# Fitting a nanobody to the endoribonuclease YbeY

How do you cover a greasy surface without stranding the polar groups beside it? That was the problem at this site on the bacterial endoribonuclease YbeY, where leucines, a methionine and aromatic rings lay among acidic side chains and a loop histidine. Burying hydrocarbon generally pays, but a carboxylate stripped of water needs new partners.

Our target was: MTVEPQADEAGIQTEIAVLSDLWDGLPEAEEIVRRAVDAVVARDDMTIPPDAELSVALADDAMVQRLNREYRAKDKPTNVLSFPAAHGPLLGDVVVAYETLVSEAGEEGLAPADHLTHLTIHGLLHLLGYDHETEAEAVAMEAMETSILAGLGIADPHATGRMMPDGPHARP

The starting nanobody was: EVQLVESGGGLVQAGGSLGLSCSASGLTTGPPYSGWYRQAPGKQREFVARINFLGFTKYADTVKGRFTISRDNAKNTVYLQMNSLKPEDTAVYYCSSVNADGTEYWGQGTLVTVSS

A model of the two together, with the target as the first chain:
């Protein structure tokens, strides 16, 4: 039996803005983001606030670097930024850098679509209160990401040490 | 210390317009989110409008089409332009901001009174 979404179980209302023409290189990106969000919402161990909202910006390296500098006091690019909001129903914003997305996918032998799926899930989990500051938190978050991605037919991003959507703090 | 100070409140006739501003001081970085809330006497504080670091806005249904939120990042100032005011808009209006670290700040509020 297929259970249709209940009237009181609204998913996450997701607004997607395409802020760079570079995303013409991945024309299905908006659908990919929505499917990633739906996969997170579909988990029965996930607490989603009522009427939750999410904003996703499909951006480029220059914009992400500027936002990182202006709002985080860090002047470097990263693959994804998450900004939690304090006021409901907005969970916050996830911002994805196209060039870094594609570069990481190429380096790791991933389809860009699969990498976008992972970055979206990662960003949303942060907004829902998951973190990876401690070992226990990292294990829990990685397990959840792997489980969600497997349900979408996407290979485990953690199996080879491929990683950290926030980018390395120690390496560059 | 971060401080938010609202200004622009006052008495206005129904159908009139009023512009509010909210100046922030003490910030080390810009806040990714800013918003306006209001509280009428004897009621709970309610959402009015918000704007994020990309300029995306959201409004309560009761104010859509009449109110416009905007921000000037160079001045660390957020504005609320209120048009077609109704007596039901009478309230103390509060601005809010959320920094990147999740810290929430509130102003002390400015009273708007809309007379018939």
């Amino acid at each position: 039996m297929t259970v249709e979404p209940q009237a009181d179980e609204a998913g996450i209302q997701t607004e997607i803005a395409v802020l760079s023409d570079l995303w013409d290189g991945l024309p299905e990106a908006e659908e990919i983001v929505r499917r990633a969000v739906d996969a997170v919402v579909a988990r029965d161990d996930m607490t989603i606030p009522p009427d939750a909202e999410l904003s996703v910006a499909l951006a480029d390296d220059a914009m992400v670097q500027r936002l990182n500098r202006e709002y985080r006091a860090k002047d470097k690019p990263t693959n994804v930024l998450s900004f939690p909001a304090a006021h409901g129903p907005l969970l916050g914003d996830v911002v994805v850098a196209y060039e870094t997305l594609v570069s990481e996918a190429g380096e790791e032998g991933l389809a860009p679509a699969d990498h976008l799926t992972h970055l979206t899930i990662h960003g949303l989990l942060h907004l829902l209160g998951y973190d990876h500051e401690t070992e226990a938190e990292a294990v829990a978050m990685e397990a959840m990401e792997t489980s969600i991605l497997a349900g979408l037919g996407i290979a485990d991003p953690h199996a080879t040490g491929r990683m950290m959507p926030d980018g390395p703090h120690a390496r560059p | 210390e971060v401080q938010l100070v609202e200004s622009g409140g006052g008495l206005v006739q129904a159908g009139g317009s009023l512009g509010l501003s909210c100046s922030a001081s003490g910030l080390t970085t810009g806040p990714p989110y800013s918003g306006w809330y209001r509280q009428a006497p004897g009621k709970q504080r309610e959402f009015v409008a918000r704007i994020n670091f990309l300029g995306f806005t959201k409004y309560a249904d009761t104010v859509k089409g009449r109110f416009t939120i905007s921000r000037d990042n160079a001045k660390n100032t957020v504005y609320l332009q209120m048009n077609s005011l109704k007596p039901e808009d009478t309230a103390v209006y509060y601005c809010s901001s959320v920094n990147a670290d999740g810290t929430e700040y509130w102003g002390q509020g400015t009273l708007v009174t809309v007379s018939s």

Every structure and every shift in binding here came from a computer prediction, with nothing measured at the bench. I'll number each chain sequentially, without an antibody scheme. A script made each mutant from the parent, meaning the best design up to that point, and all changes were in the nanobody.

## Y33M

Let's begin in CDR1, with Y33M. The tyrosine lay against target F83, A85, L90 and D93, hydrogen bonding to the D93 side chain and the backbones of F83 and D93.

This change was computed to be strongly unfavorable. Methionine reached only target L90, and although a few contacts appeared elsewhere, binder S96 lost its hydrogen bond to target H87. A flexible thioether probably could not replace a ring that both covered surface and satisfied polar groups.

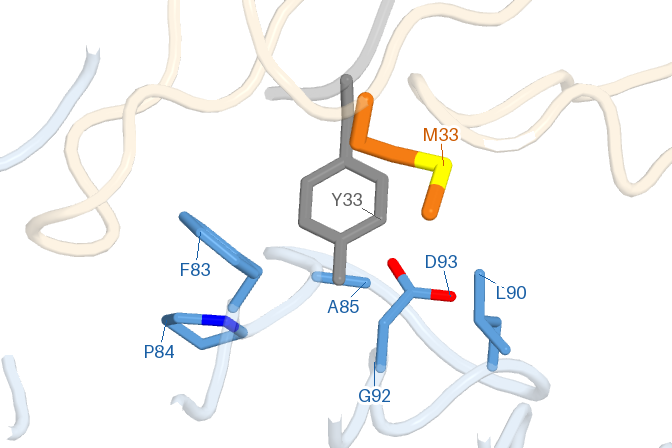
Y33M beside target F83, L90 and D93, with the old side chain gray, the new one orange and target residues blue. Only one of the repeated predictions is pictured each time, with dashes for its possible hydrogen bonds; the text follows the consensus of the predictions, so the two can differ.

## L54D

In CDR2, L54D put a carboxylate in place of a leucine that rested on target L19.

The computed effect was severely unfavorable, and the nanobody could no longer be placed reliably. Bringing a charge to a hydrophobic patch was the likely cost.

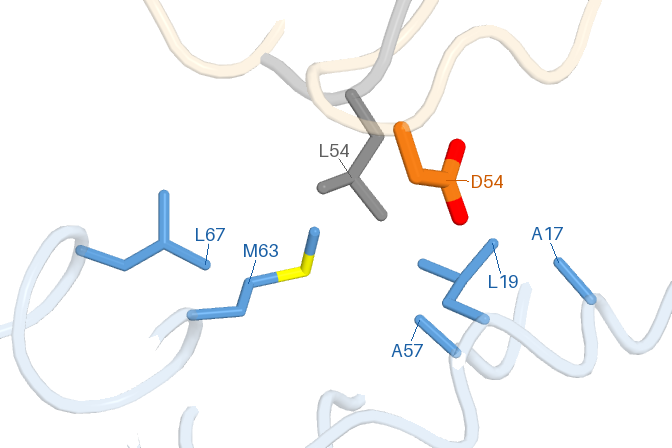
L54D near target L19, M63 and L67.

## F56V

Two residues along, F56V shrank a side chain that touched target A17.

It was computed to be unfavorable. Valine made no consistent contact with the target, although binder L54 picked up target M63. Presumably valine was too short to span the gap.

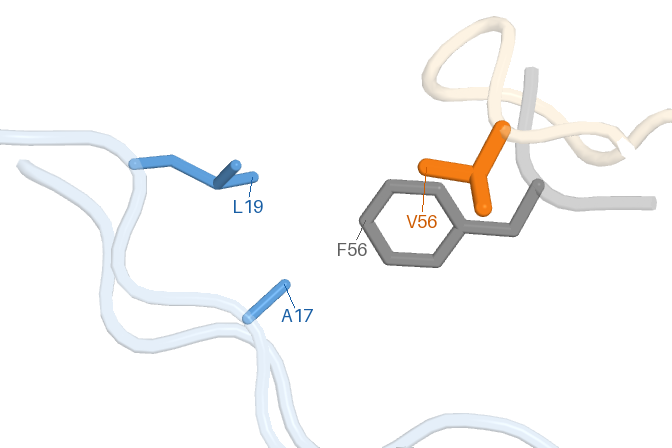
F56V with target A17 and L19.

## T29K/R50K/F53R

Next came T29K/R50K/F53R. In CDR1, T29 touched target Y71. In CDR2, R50 formed a salt bridge with target E53 and leaned on L90, while F53 covered target L67, Y71, F83, D93 and V95.

Together, the changes were computed to be highly unfavorable, leaving no trustworthy model of the complex. Arginine may have suited that largely nonpolar surface poorly, but we cannot separate its effect from those of the lysines.

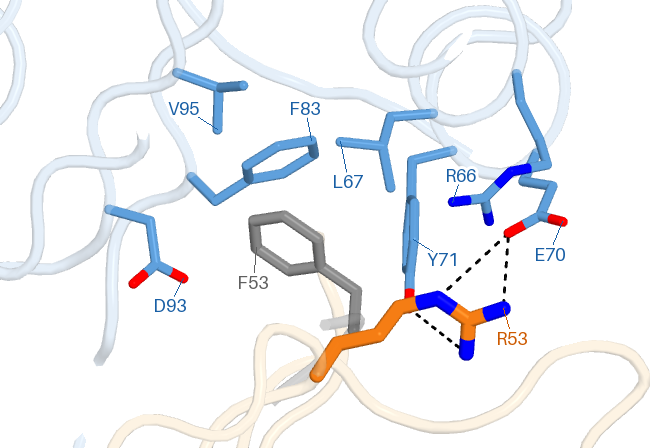
F53R among target L67, Y71, F83 and D93.

## P31K

Back in CDR1, P31K replaced a proline that only grazed target Y71.

The result, as computed, was sharply unfavorable, with no dependable binding geometry. So faint a contact doesn't explain that; perhaps this part of the loop tolerated a charge poorly.

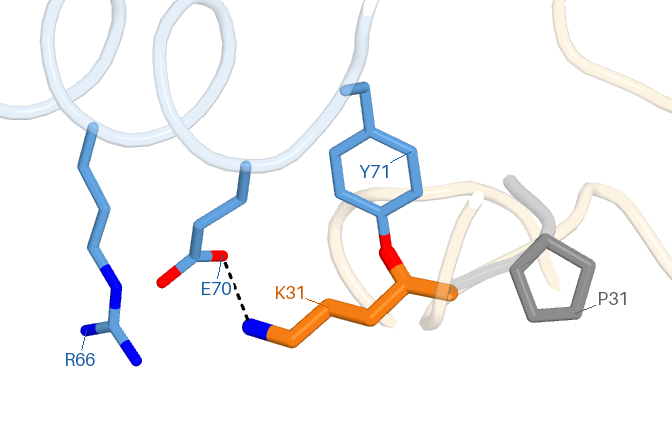
P31K near target R66, E70 and Y71.

## F53P

Now consider F53P, still on the starting design. It removed the CDR2 ring that spread across target L67, Y71, F83, D93 and V95.

This mutant was computed to be favorable and became the parent. Proline kept only target Y71 and F83, but its neighbors gained packing: binder N52 against target D93, L54 against M63, and F56 against L19. A compact residue that restricts the backbone may have let the whole loop sit better.

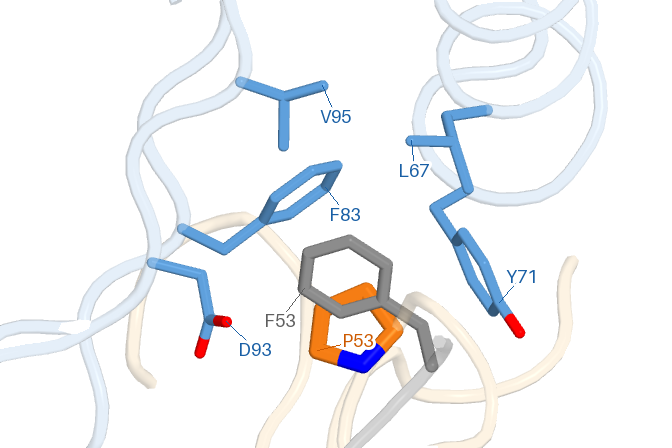
F53P facing target L67, Y71, F83 and V95.

## P32L/Y33W/F56H

P32L/Y33W/F56H altered both CDR1 and CDR2. P32 sat against target Y71 and F83, Y33 made its hydrogen bonds to target F83 and D93, and F56 touched target L19.

The combination was computed to be strongly unfavorable, and the partners' arrangement became uncertain. Enlarging adjacent residues may have crowded the surface around target F83, though no single change could be blamed.

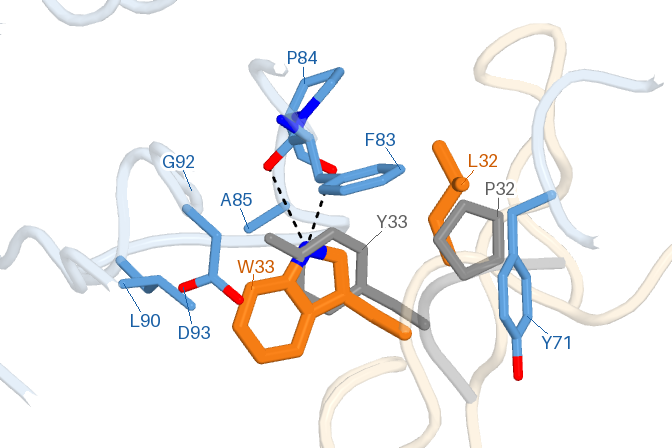
Y33W and P32L around target Y71, F83 and D93.

## L54F

L54F enlarged the CDR2 leucine, which by now contacted target L19, M63 and L67.

The swap was computed to be unfavorable. Phenylalanine kept those partners and added target A57 and V95, while binder N52 lost its packing on target D93. Wider contact brought no predicted benefit, possibly because the rigid ring disturbed the loop's seating.

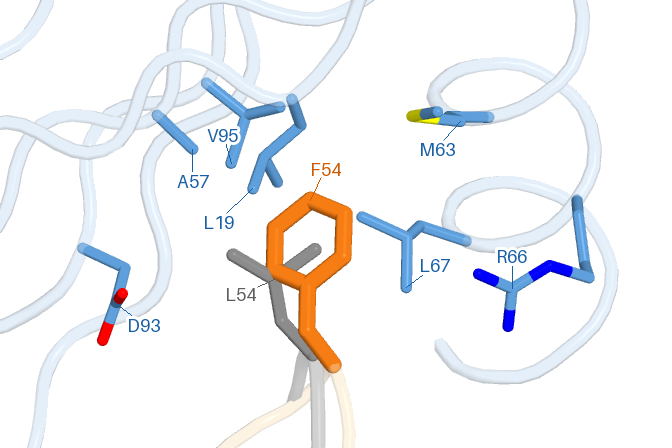
L54F among target L19, A57, M63, L67 and V95.

## T29N

T29N exchanged one small polar CDR1 residue for another, where threonine touched target Y71 and A73.

Its computed effect was neutral, and the parent stayed. Asparagine held on to Y71 alone, suggesting that the A73 contact mattered little.

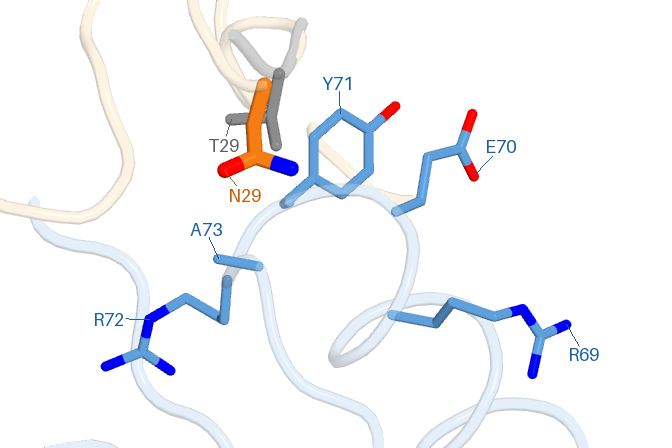
T29N beside target Y71 and A73.

## P53L

With P53L, leucine replaced the CDR2 proline lying against target Y71 and F83.

This was computed to be heavily unfavorable. Leucine kept both contacts and added target L67 and D93, but the nanobody's framework R71 lost its hydrogen bond to target Y71. Like phenylalanine, leucine touched more and fared worse, so proline's advantage probably lay in its compactness or backbone shape.

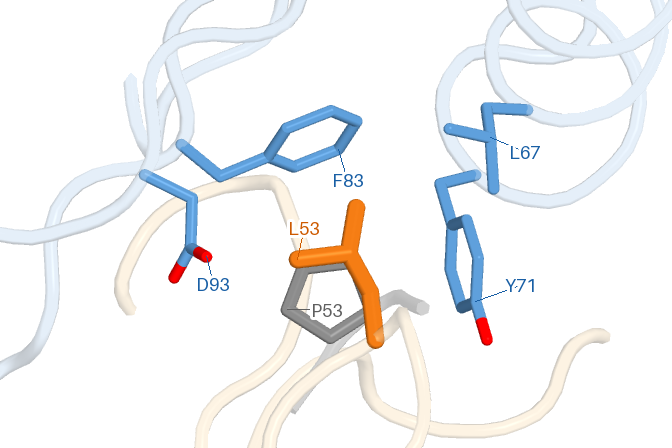
P53L with target L67, Y71, F83 and D93.

## P32M

A CDR1 proline also met target Y71 and F83, and P32M turned it into methionine.

The mutant was computed to be unfavorable. Methionine touched the same rings, yet binder L54 lost target L19 and binder A100 lost target R72. One reading is that the longer, looser residue shifted the surrounding loops.

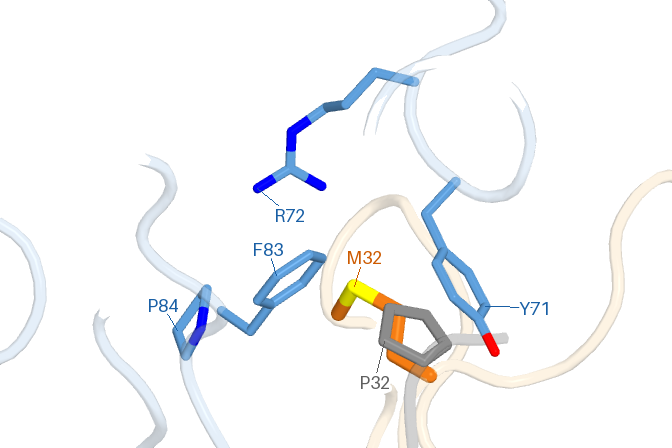
P32M against target Y71 and F83.

## G30A/P31F/V98T

G30A/P31F/V98T spanned CDR1 and CDR3. G30 had only brushed target E70 and Y71, P31 had skimmed that same tyrosine, and V98 had rested on target A86.

The set was computed to be favorable, and all three changes joined F53P in the parent. A30 now packed against target Y71, F31 still made only glancing contact, and T98 kept target A86. Binder E104 and W106 stopped packing on target H87. Alanine's added methyl may have helped, but no mutant isolated it.

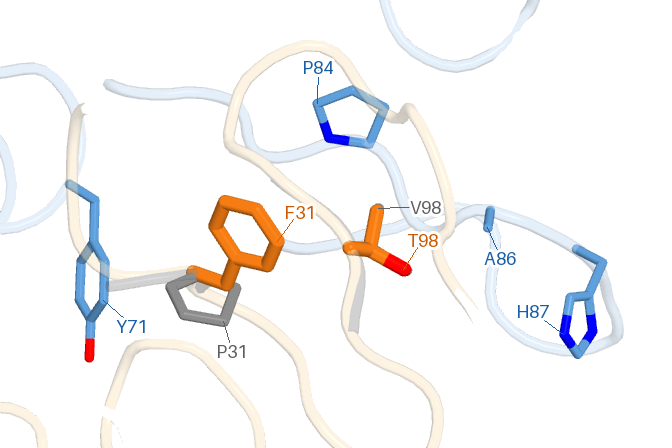
V98T and P31F with target Y71, A86 and H87.

## N52A

N52A removed a CDR2 amide that hydrogen bonded to target D93.

The computed outcome was essentially neutral, so asparagine stayed. Alanine scarcely reached D93, but new hydrogen bonds ran from the backbones of binder A30 and P53 to target E70 and Y71, respectively. These may have offset the loss.

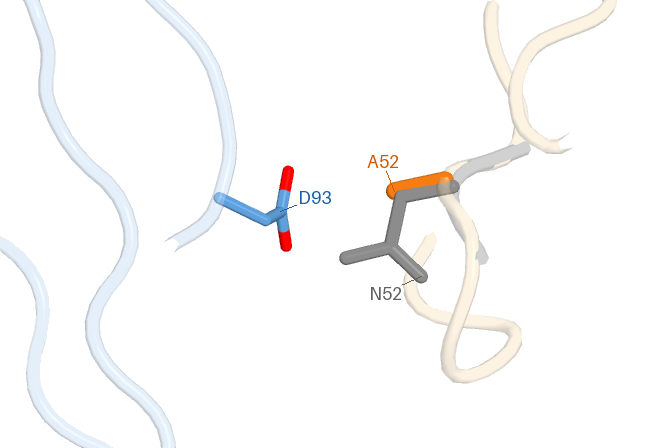
N52A opposite target D93.

## L54F

L54F came up again on this parent, with leucine still nestled against target L19, M63 and L67.

Here too it was computed to be unfavorable. The ring gained target A57 and V95 but gave up M63. Seeing this in two backgrounds suggested that the patch preferred leucine's size and shape.

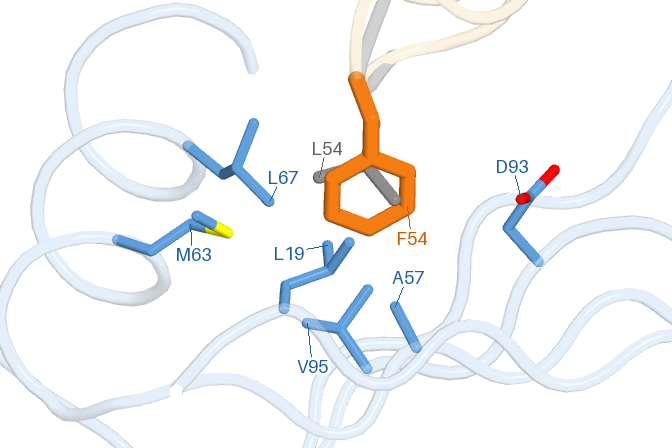
L54F beside target L19, A57, M63 and L67.

## G102M

Over in CDR3, G102M added a side chain where glycine made marginal contact with target P84 and A86.

That addition was computed to be unfavorable. Methionine settled on P84, and contacts were gained elsewhere too, so the contacts don't account for the result. The loop may have needed glycine's backbone freedom.

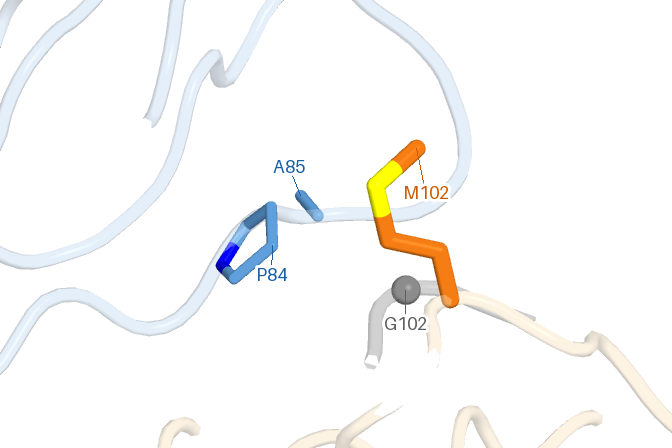
G102M near target P84 and A85.

## F31V

F31V trimmed the CDR1 phenylalanine, which hardly touched target Y71.

It was computed to be neutral and was not carried forward. Valine stayed just as peripheral, so the ring appeared dispensable. Proline, phenylalanine and valine had all been tolerated here, unlike lysine, consistent with a preference for nonpolar residues.

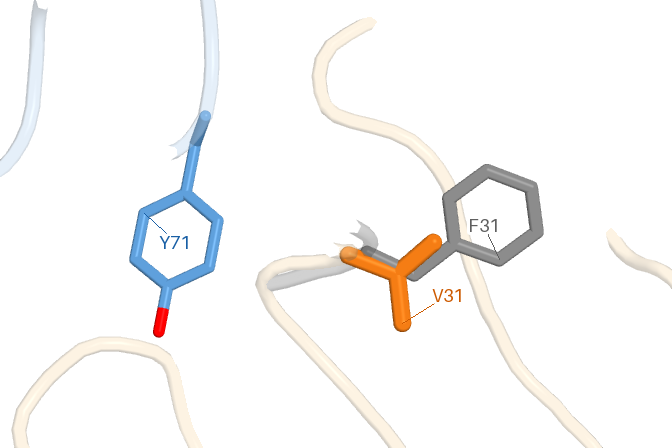
F31V next to target Y71.

## T29N/Y33F/L54G

Now take T29N/Y33F/L54G. In CDR1, T29 touched target Y71 and A73 and hydrogen bonded to the Y71 backbone, while Y33 bonded to target F83 and D93. In CDR2, L54 covered target L19, M63 and L67.

These changes were computed to be very unfavorable. F33 packed broadly, from target F83 to D93, but made no hydrogen bonds. N29 kept only its packing on target Y71, and G54 merely grazed target M63. Lost polar bonds and lost hydrophobic cover could both have contributed, in unknown shares.

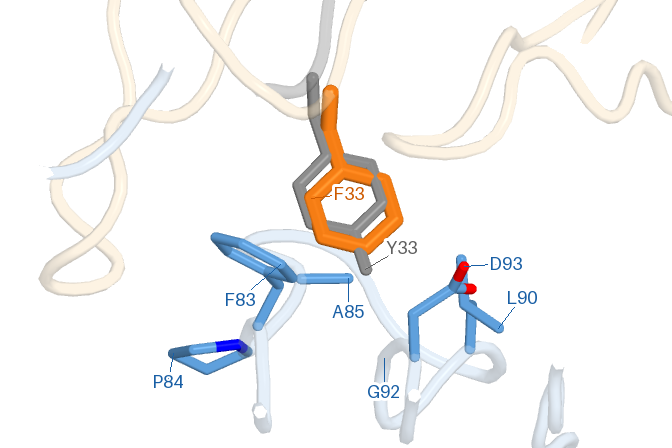
Y33F among target F83, A85, L90 and D93.

## A100F

A100F placed a ring in CDR3, where alanine touched target R72.

The change was computed to be about neutral, leaving the parent in place. Phenylalanine met the same arginine and no new partner, so its extra bulk apparently found little to cover.

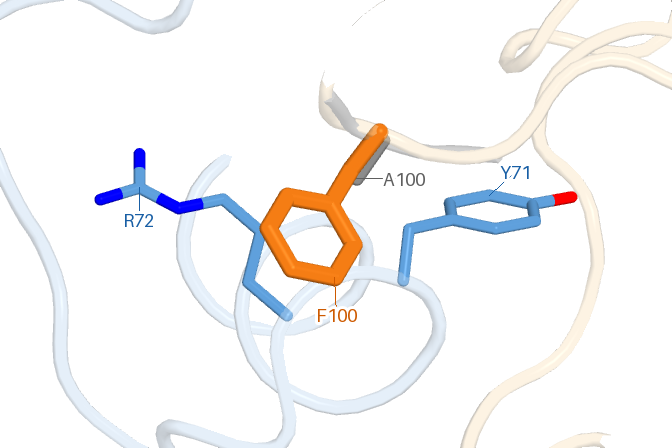
A100F with target Y71 and R72.

## What this target wants from a binder

The best design was G30A/P31F/F53P/V98T, computed to be far more favorable than the start, with a confidently predicted interface.

Its sequence was: EVQLVESGGGLVQAGGSLGLSCSASGLTTAFPYSGWYRQAPGKQREFVARINPLGFTKYADTVKGRFTISRDNAKNTVYLQMNSLKPEDTAVYYCSSTNADGTEYWGQGTLVTVSS

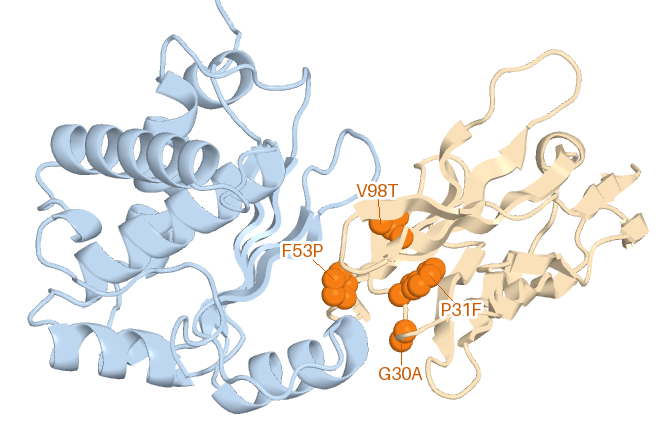
The final complex, with the target pale blue, the binder pale orange and the G30A/P31F/F53P/V98T side chains as orange spheres.

So what should you take away? The predictions favored tyrosine at binder position 33, pairing a ring against target F83 and L90 with hydrogen bonds to D93 and the F83 backbone. They favored prolines at 32 and 53 against target Y71 and F83, leucine at 54 on target L19, M63 and L67, and phenylalanine over valine at 56. Binder A30, F31 and T98 earned their place only as a group.

Around that core, binder K58 paired with target E53, E104 hydrogen bonded to target H87, and framework R71 and N73 bonded to target Y71, though none was varied. There was room for asparagine at binder position 29, valine at 31, alanine at 52 or phenylalanine at 100, each on its own.

The predictions argued against lysine at 31, aspartate at 54, and methionine at 32, 33 or 102. They also discouraged adding bulk just to gain contacts: at 53 and 54, larger hydrophobic side chains touched more of YbeY, yet were predicted to bind less well.